# Shaping a minibinder against a ThiN domain protein

The target, a bacterial thiamine-phosphate synthase ThiN domain-containing protein: MVPDSYYVLGQLVEAVDMLSKHPEAYLLLPEIRSNLVMAKSDAKSIQDVAGIPGRLTEVFKKITAPAYPAWGASRYTASILLKIMEYDPSRRSVMEIKYSKELVELIRKDGIEIKHLDDSGKGLDDILKQCMNKPPVPTAFFTEGGFAREGAVIITGQNAVEVAGLVLRIADLT

The starting binder, 68 residues long: HMSRSERERIRAALEAEIDEILEILQALMKARERAAASGDPEAVRSIEQIEVIFVALMVKAQRRLREV

In silico complex, binder last:
């Protein structure tokens, strides 16, 4: 039996491999790069969330991880994930991709439920409480960003491989 | 194309590799727990870096096993 912590690391390794093999997924990377994170089932803090040190970047038109996954490698993305897990503990993985109005429309048209996430000071908790109790439950969220902050689309799933699969599905829309 | 007996031999070798990696990971987990208990965060970090390398090797072996 594989301990959950090793399962988490293995999911991230496999997910990065999936993303790196896709010929166009790099086009979804935001300028500040993407984080892909996955939490332990009993995660209590950022230190219980594994991510990619240095974030996912493009090298020769391929998504590339500059390092193996590590615990505590993300602050912002891990914080969003931990908040989501308060409402759905089974949703243990998140990846950021670039935001555009056009991309959000394509995602919605493809049948992926996506919800606006206001990060300007409004409670993330209030938005999650509204949408996590009532079908259709969003798979994705987006922020338009703010001062000195790039917008993002936030893809969620039960594990990193599922999140990578959704990201690749979205890459195929563009 | 591999023969049936070649596939069985490769499958057995990959399964043995995965089992060996799991034994190594179990020893690393115990070592990490000791390092954490003694308040040595640099040792914990070093062990975690080794752990992820062996997890990556296991994922590679598991992928090859699926392809046999």
């Amino acid at each position: 039996m594989v301990p959950d912590s090793y399962y988490v690391l293995g999911q991230l390794v496999e997910a990065v491999d999936m993303l790196s093999k896709h010929p166009e997924a790099y086009l979804l990377l935001p300028e500040i790069r993407s984080n892909l994170v996955m939490a332990k089932s009993d995660a209590k803090s950022i230190q219980d969330v594994a991510g990619i040190p240095g974030r996912l970047t493009e090298v020769f038109k391929k998504i590339t991880a500059p390092a193996y996954p590590a615990w505590g490698a993300s602050r912002y993305t891990a914080s969003i994930l931990l908040k989501i897990m308060e409402y759905d503990p089974s949703r243990r993985s998140v990846m950021e991709i670039k935001y555009s109005k056009e991309l959000v429309e394509l995602i919605r048209k493809d049948g992926i439920e996506i919800k606006h996430l206001d990060d300007s000071g409004k409670g993330l908790d209030d938005i999650l409480k509204q949408c996590m109790n009532k079908p259709p439950v969003p798979t994705a969220f987006f922020t338009e960003g703010g001062f000195a902050r790039e917008g993002a689309v936030i893809i969620t799933g039960q594990n990193a491989v599922e999140v990578a699969g959704l990201v690749l599905r979205i890459a195929d829309l563009t | 194309h591999m023969s049936r007996s070649e596939r069985e031999r490769i499958r057995a070798a990959l399964e043995a590799e995965i089992d060996e990696i799991l034994e190594i990971l179990q020893a690393l987990m115990k070592a990490r727990e000791r390092a954490a208990a003694s308040g040595d965060p640099e040792a914990v970090r070093s062990i975690e870096q080794i752990e992820v390398i062996f997890v990556a090797l296991m994922v590679k072996a598991q992928r090859r096993l699926r392809e046999v």

The target's site combines a helical stretch, running from Ser5 and Tyr6 past Leu9, Gly10 and Val13 to the charged Glu14, Asp17 and Lys21, with loop residues Val2, Pro3, Tyr68, Pro69 and Trp71. The binder meets it with two helices.

Every structure here is computed, and each verdict on binding comes from assessing a modelled interface, with nothing measured. Each candidate carries replacements in the binder and is compared with the baseline, the best design so far.

## The edges of the site

Q: Met29, in the binder's first helix, rests on target Pro3, while Arg45, in the second, hydrogen-bonds to the backbone of target Trp71. What follows from methionine 29 to proline with arginine 45 to tryptophan?

A: Predicted binding drops sharply, and no reliable pose emerges. Proline tends to disrupt helices and tryptophan cannot copy arginine's bonding geometry, so either could be responsible.

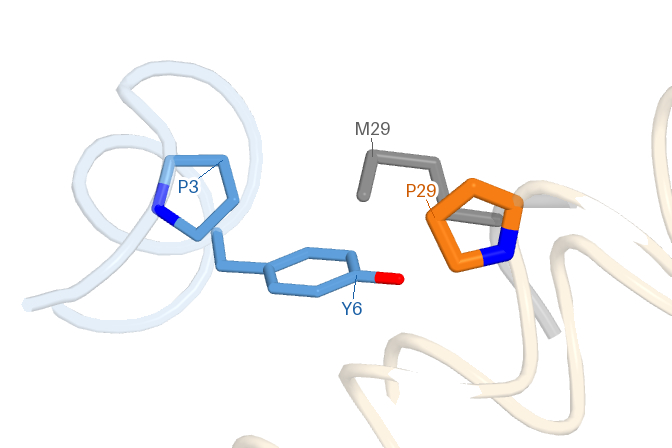
Methionine 29 to proline near target Pro3 and Tyr6, with the old side chain gray, the new one orange and target residues blue. These views use one predicted model apiece and draw its polar contacts as dashes; the discussion ignores those that don't recur across predictions.

Q: Binder Arg63 forms salt bridges with target Glu14 and Asp17, close to the like-charged Lys21. How does arginine 63 to tyrosine fare alongside methionine 29 to valine, opposite target Pro3?

A: By the model, this candidate is far less likely to bind, and its placement is uncertain. Tyrosine lacks the charge for salt bridges, and valine may fall short of Pro3.

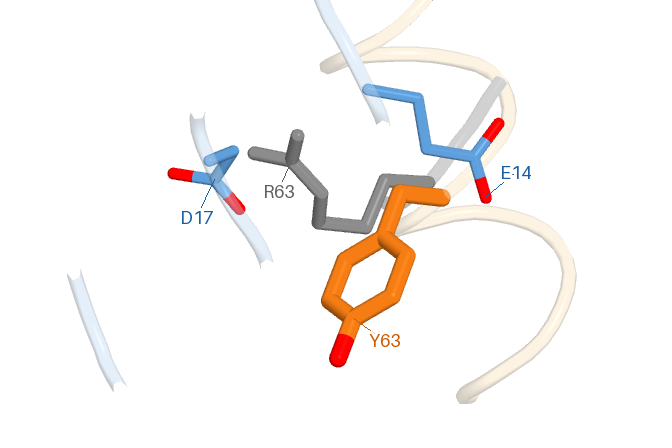
Arginine 63 to tyrosine, with target Glu14 and Asp17.

## Around the target's Tyr68 loop

Q: Val52, in the binder's second helix, nestles against target Leu9, Tyr68 and Pro69. What does valine 52 to alanine do?

A: This replacement alone is predicted to diminish binding greatly, leaving no dependable pose. Removing two methyl groups probably opens a gap where the target's helix and loop meet.

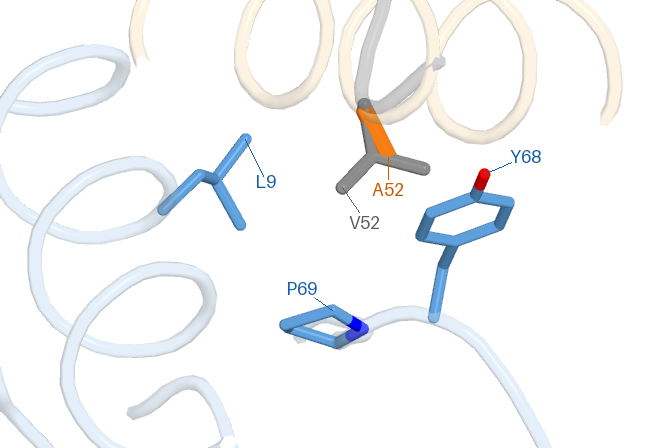
Valine 52 to alanine, laid onto the earlier pose, with target Leu9, Tyr68 and Pro69.

Q: What about valine 52 to phenylalanine in that same nook, plus arginine 66 to alanine, where the arginine pairs with target Glu14?

A: Binding becomes much less likely in the model, which cannot place the binder confidently. The ring may be too bulky, though the missing salt bridge could matter too.

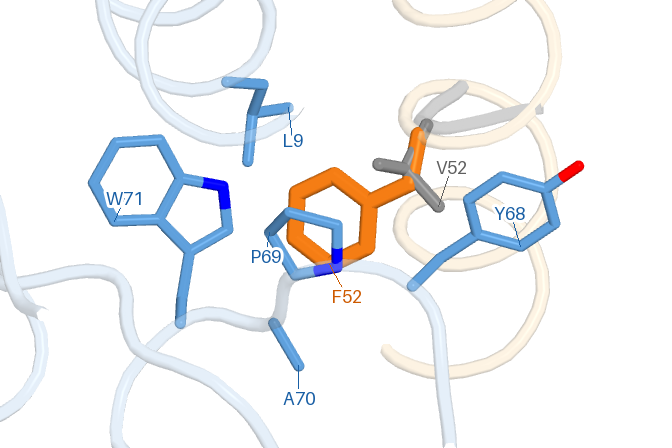
Valine 52 to phenylalanine, laid onto the earlier pose, with target Leu9, Tyr68, Pro69, Ala70 and Trp71.

Q: Further along and back on that helix, Ala56 touches target Val13 and Tyr68, and Glu48 lies against target Trp71. What comes of glutamate 48 to isoleucine with alanine 56 to isoleucine?

A: The pair is predicted to diminish binding severely, with no convincing complex. Isoleucine might crowd position 56 or suit Trp71 poorly; the two effects cannot be separated.

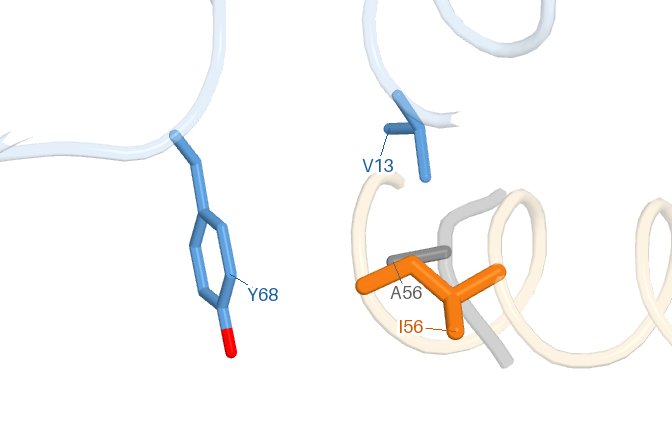
Alanine 56 to isoleucine, with target Val13 and Tyr68.

## From Pro3 along the target's helix

Q: Gln26, in the binder's first helix, has no consistent contact with the target. What happens with glutamine 26 to leucine?

A: The candidate is more likely to bind, by the model, and becomes the baseline. Leu26 reaches target Pro3, whose nonpolar ring plausibly suits a hydrocarbon neighbor better than an amide.

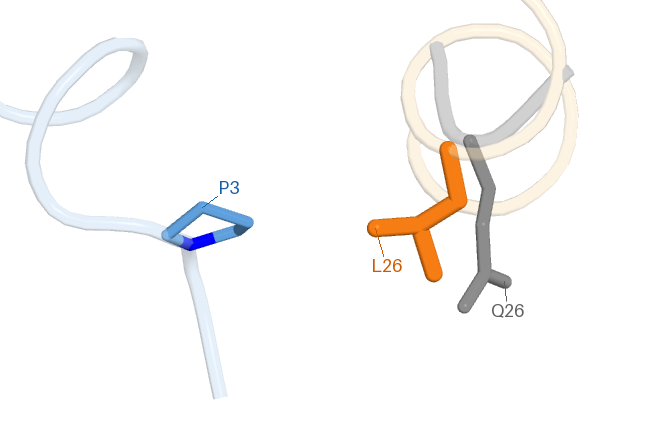
Glutamine 26 to leucine, with target Pro3.

Q: Binder Leu25 leans on target Tyr6 and hydrogen-bonds to it through the backbone, while binder Val55 touches Tyr6 and Leu9. How do leucine 25 to isoleucine and valine 55 to phenylalanine fare?

A: Predicted binding falls steeply, and the pose is unresolved. Branching nearer the backbone at 25, or a large ring at 55, could disturb the fit around Tyr6.

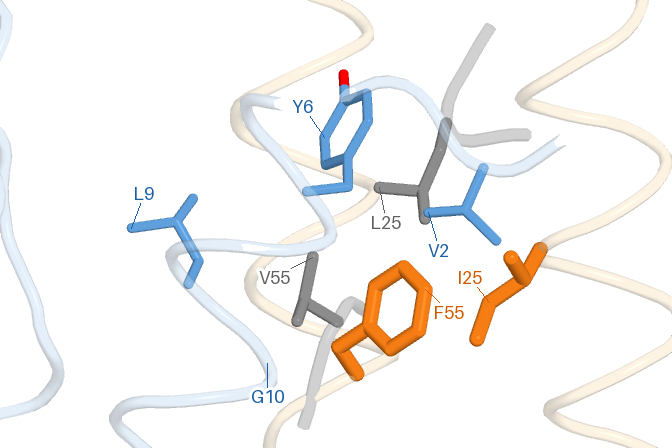
Valine 55 to phenylalanine and leucine 25 to isoleucine, with target Val2, Tyr6, Leu9 and Gly10.

Q: In the second helix, Glu42 makes no lasting target contact, and Ala56 faces target Val13 and Tyr68. What is the effect of glutamate 42 to alanine with alanine 56 to valine?

A: Together they are predicted to boost binding, and both enter the baseline. Val56 keeps the same partners, Ala42 stays clear of the target, and binder Ile53 loses touch with target Tyr68. Valine may fill the space more snugly, but neither replacement is tried alone.

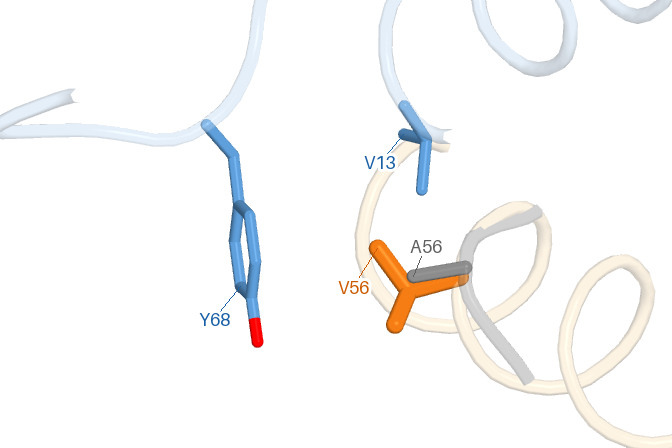
Alanine 56 to valine, with target Val13 and Tyr68.

Q: With Leu25 on target Tyr6 and Arg63 bridging target Glu14 and Asp17, what do leucine 25 to valine and arginine 63 to lysine bring?

A: The model finds binding far less likely and settles on no trustworthy pose. Valine has less reach than leucine, and lysine, though still positive, may span two carboxylates less well than arginine.

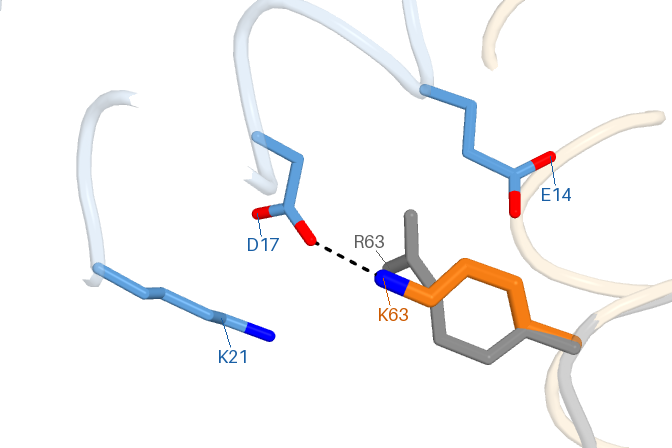
Arginine 63 to lysine, with target Glu14, Asp17 and Lys21.

## Target Tyr6 and nearby Pro3

Q: Glu51, in the binder's second helix, joins Leu25 in both touching and hydrogen-bonding to target Tyr6. What about leucine 25 to glutamine with glutamate 51 to valine?

A: A large loss of binding is predicted, with no clear docking position. Position 25 turns polar while 51 loses its hydrogen-bonding group, and either may leave Tyr6 poorly matched.

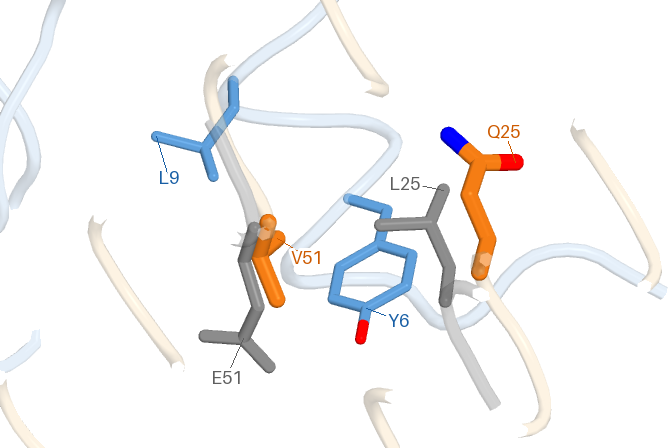
Leucine 25 to glutamine and glutamate 51 to valine, with target Tyr6 and Leu9.

Q: What does glutamate 51 to arginine do by itself, at that same contact with target Tyr6?

A: It makes binding much less likely, by the model, and no firm pose appears. Glutamate can accept a hydrogen bond from tyrosine's hydroxyl, a role the longer, positive arginine probably cannot fill.

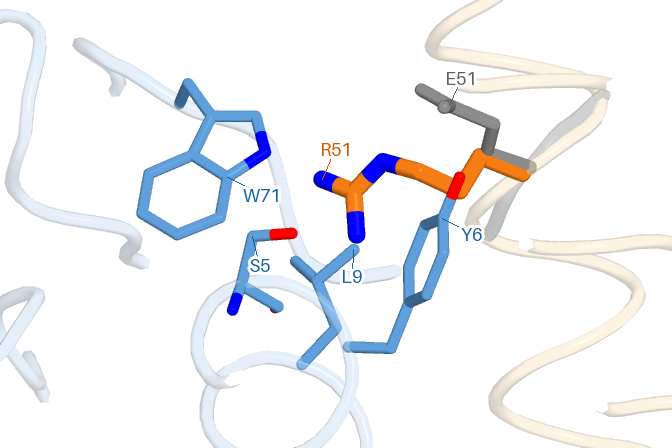
Glutamate 51 to arginine, laid onto the earlier pose, with target Ser5, Tyr6, Leu9 and Trp71.

Q: Binder Leu26 sits against target Pro3. What happens with leucine 26 to glutamine, restoring the starting residue?

A: Predicted binding is essentially unchanged, and the baseline keeps leucine. Position 26 lets go of Pro3, while binder Arg45 regains its hydrogen bond to the backbone of target Trp71. That may compensate, or leucine may simply matter less in this background.

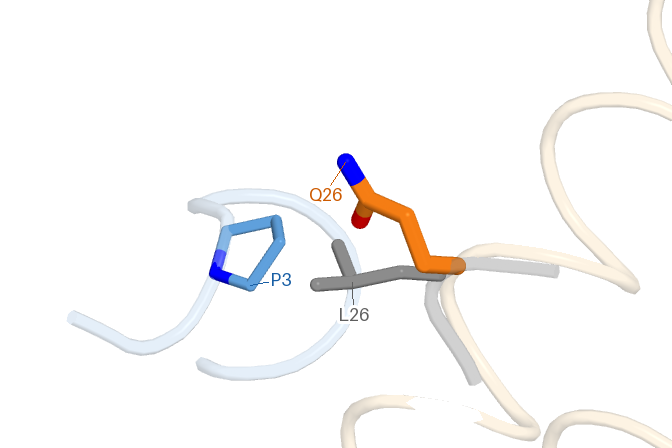
Leucine 26 to glutamine, with target Pro3.

## Across the nonpolar face

Q: Neither Arg7 in the first helix nor Ile53 in the second now touches the target consistently. How does arginine 7 to lysine with isoleucine 53 to leucine turn out?

A: Binding is more likely, by the model, and both replacements carry forward. Leu53 meets target Tyr68, while Lys7 makes no regular contact. Leucine's shape may reach the ring better, although a contribution from Lys7 cannot be excluded.

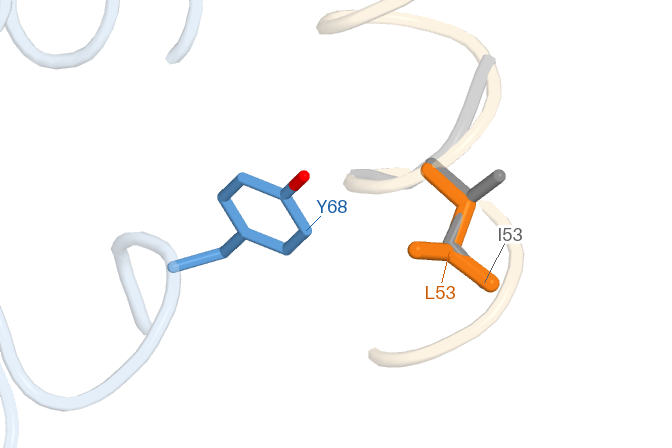
Isoleucine 53 to leucine, with target Tyr68.

Q: Binder Val52 now contacts target Tyr68 and Pro69, and binder Val59 covers target Gly10 and Val13. What follows from valine 52 to leucine with valine 59 to glutamate?

A: This combination is predicted to diminish binding drastically. The binder adopts another pose, with neither new residue holding onto the target. Burying a charge against Gly10 and Val13 is probably costly, and leucine may also fit poorly at 52.

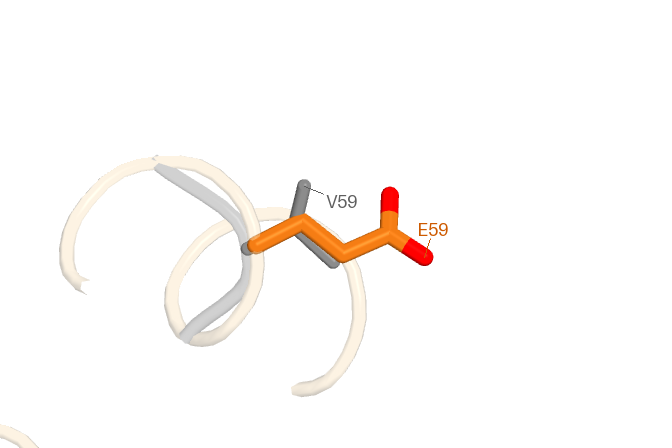
Valine 59 to glutamate, with the old binder laid onto the new pose and no target residue close enough to draw.

## Tyr6 and the Val2 edge

Q: Binder Glu51 still lies against target Tyr6 and hydrogen-bonds to it. What does glutamate 51 to alanine do?

A: Modelled binding suffers heavily, and the pose shifts. Ala51 still touches Tyr6, but the hydrogen bonds now come from binder Arg32 and Glu48. Binder Leu25 leaves Tyr6 for target Val2, and Glu48 leaves target Trp71. The glutamate at 51 therefore seems to keep the surrounding contacts aligned.

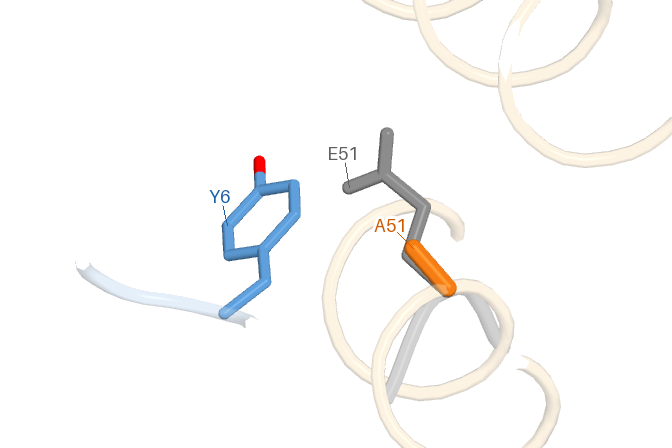
Glutamate 51 to alanine, with target Tyr6 and the old binder laid onto the new pose.

Q: Arg32, in the first helix, only grazes target Ser5 and Tyr6, while Met58, in the second, rests on target Val2. What about arginine 32 to tyrosine with methionine 58 to phenylalanine?

A: The candidate is less likely to bind, by the model, so the baseline stands. Tyr32 finds no stable partner, Phe58 stays on Val2, and binder Met29 gains a backbone hydrogen bond to Tyr6. These contacts do not readily explain the decline.

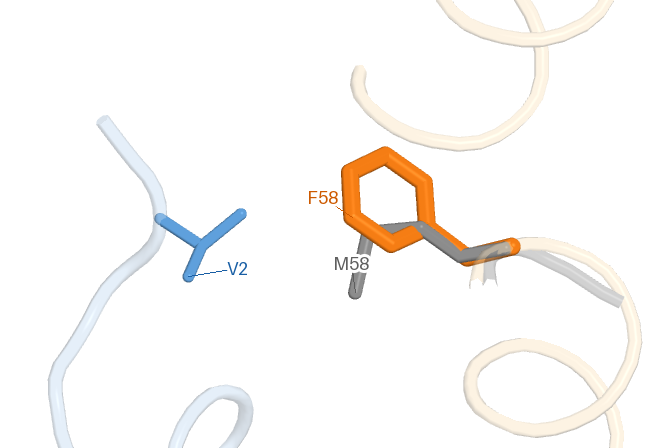
Methionine 58 to phenylalanine, with target Val2.

## What this target wants

The best design overall: HMSRSEKERIRAALEAEIDEILEILLALMKARERAAASGDPAAVRSIEQIEVLFVVLMVKAQRRLREV

It carries Lys7, Leu26, Ala42, Leu53 and Val56. By the model, it is far more likely to bind than the starting design, and its interface is predicted with confidence.

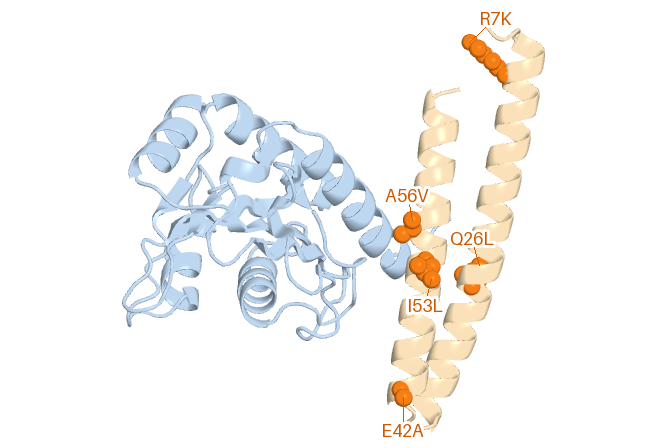
The final complex, with the target pale blue, the binder pale orange and side chains that differ from the start as orange spheres.

The predictions favor a closely fitted nonpolar face on the binder. Val52, Leu53 and Val56 gather around target Tyr68, Val55 meets target Tyr6 and Leu9, and Val59 covers target Gly10 and Val13. At the edges, binder Leu22 and Met58 touch Val2, Met29 touches Pro3 and Tyr6, and Glu48 lies on Trp71. Leu26 appears optional, with no steady contact in the final model.

For polar contacts, the predictions favor glutamate at 51 bonded to target Tyr6, with Leu25 alongside, and arginines at 63 and 66 facing the target's acidic Glu14 and Asp17.

The clearest things to avoid are shrinking Val52 and replacing Glu51 with alanine or arginine, each of which alone sharply lowers predicted binding. Aromatic rings at 52 or 55, a charge at 59, and replacements at 25, 29 or 63 also look risky, though that evidence comes only from paired changes.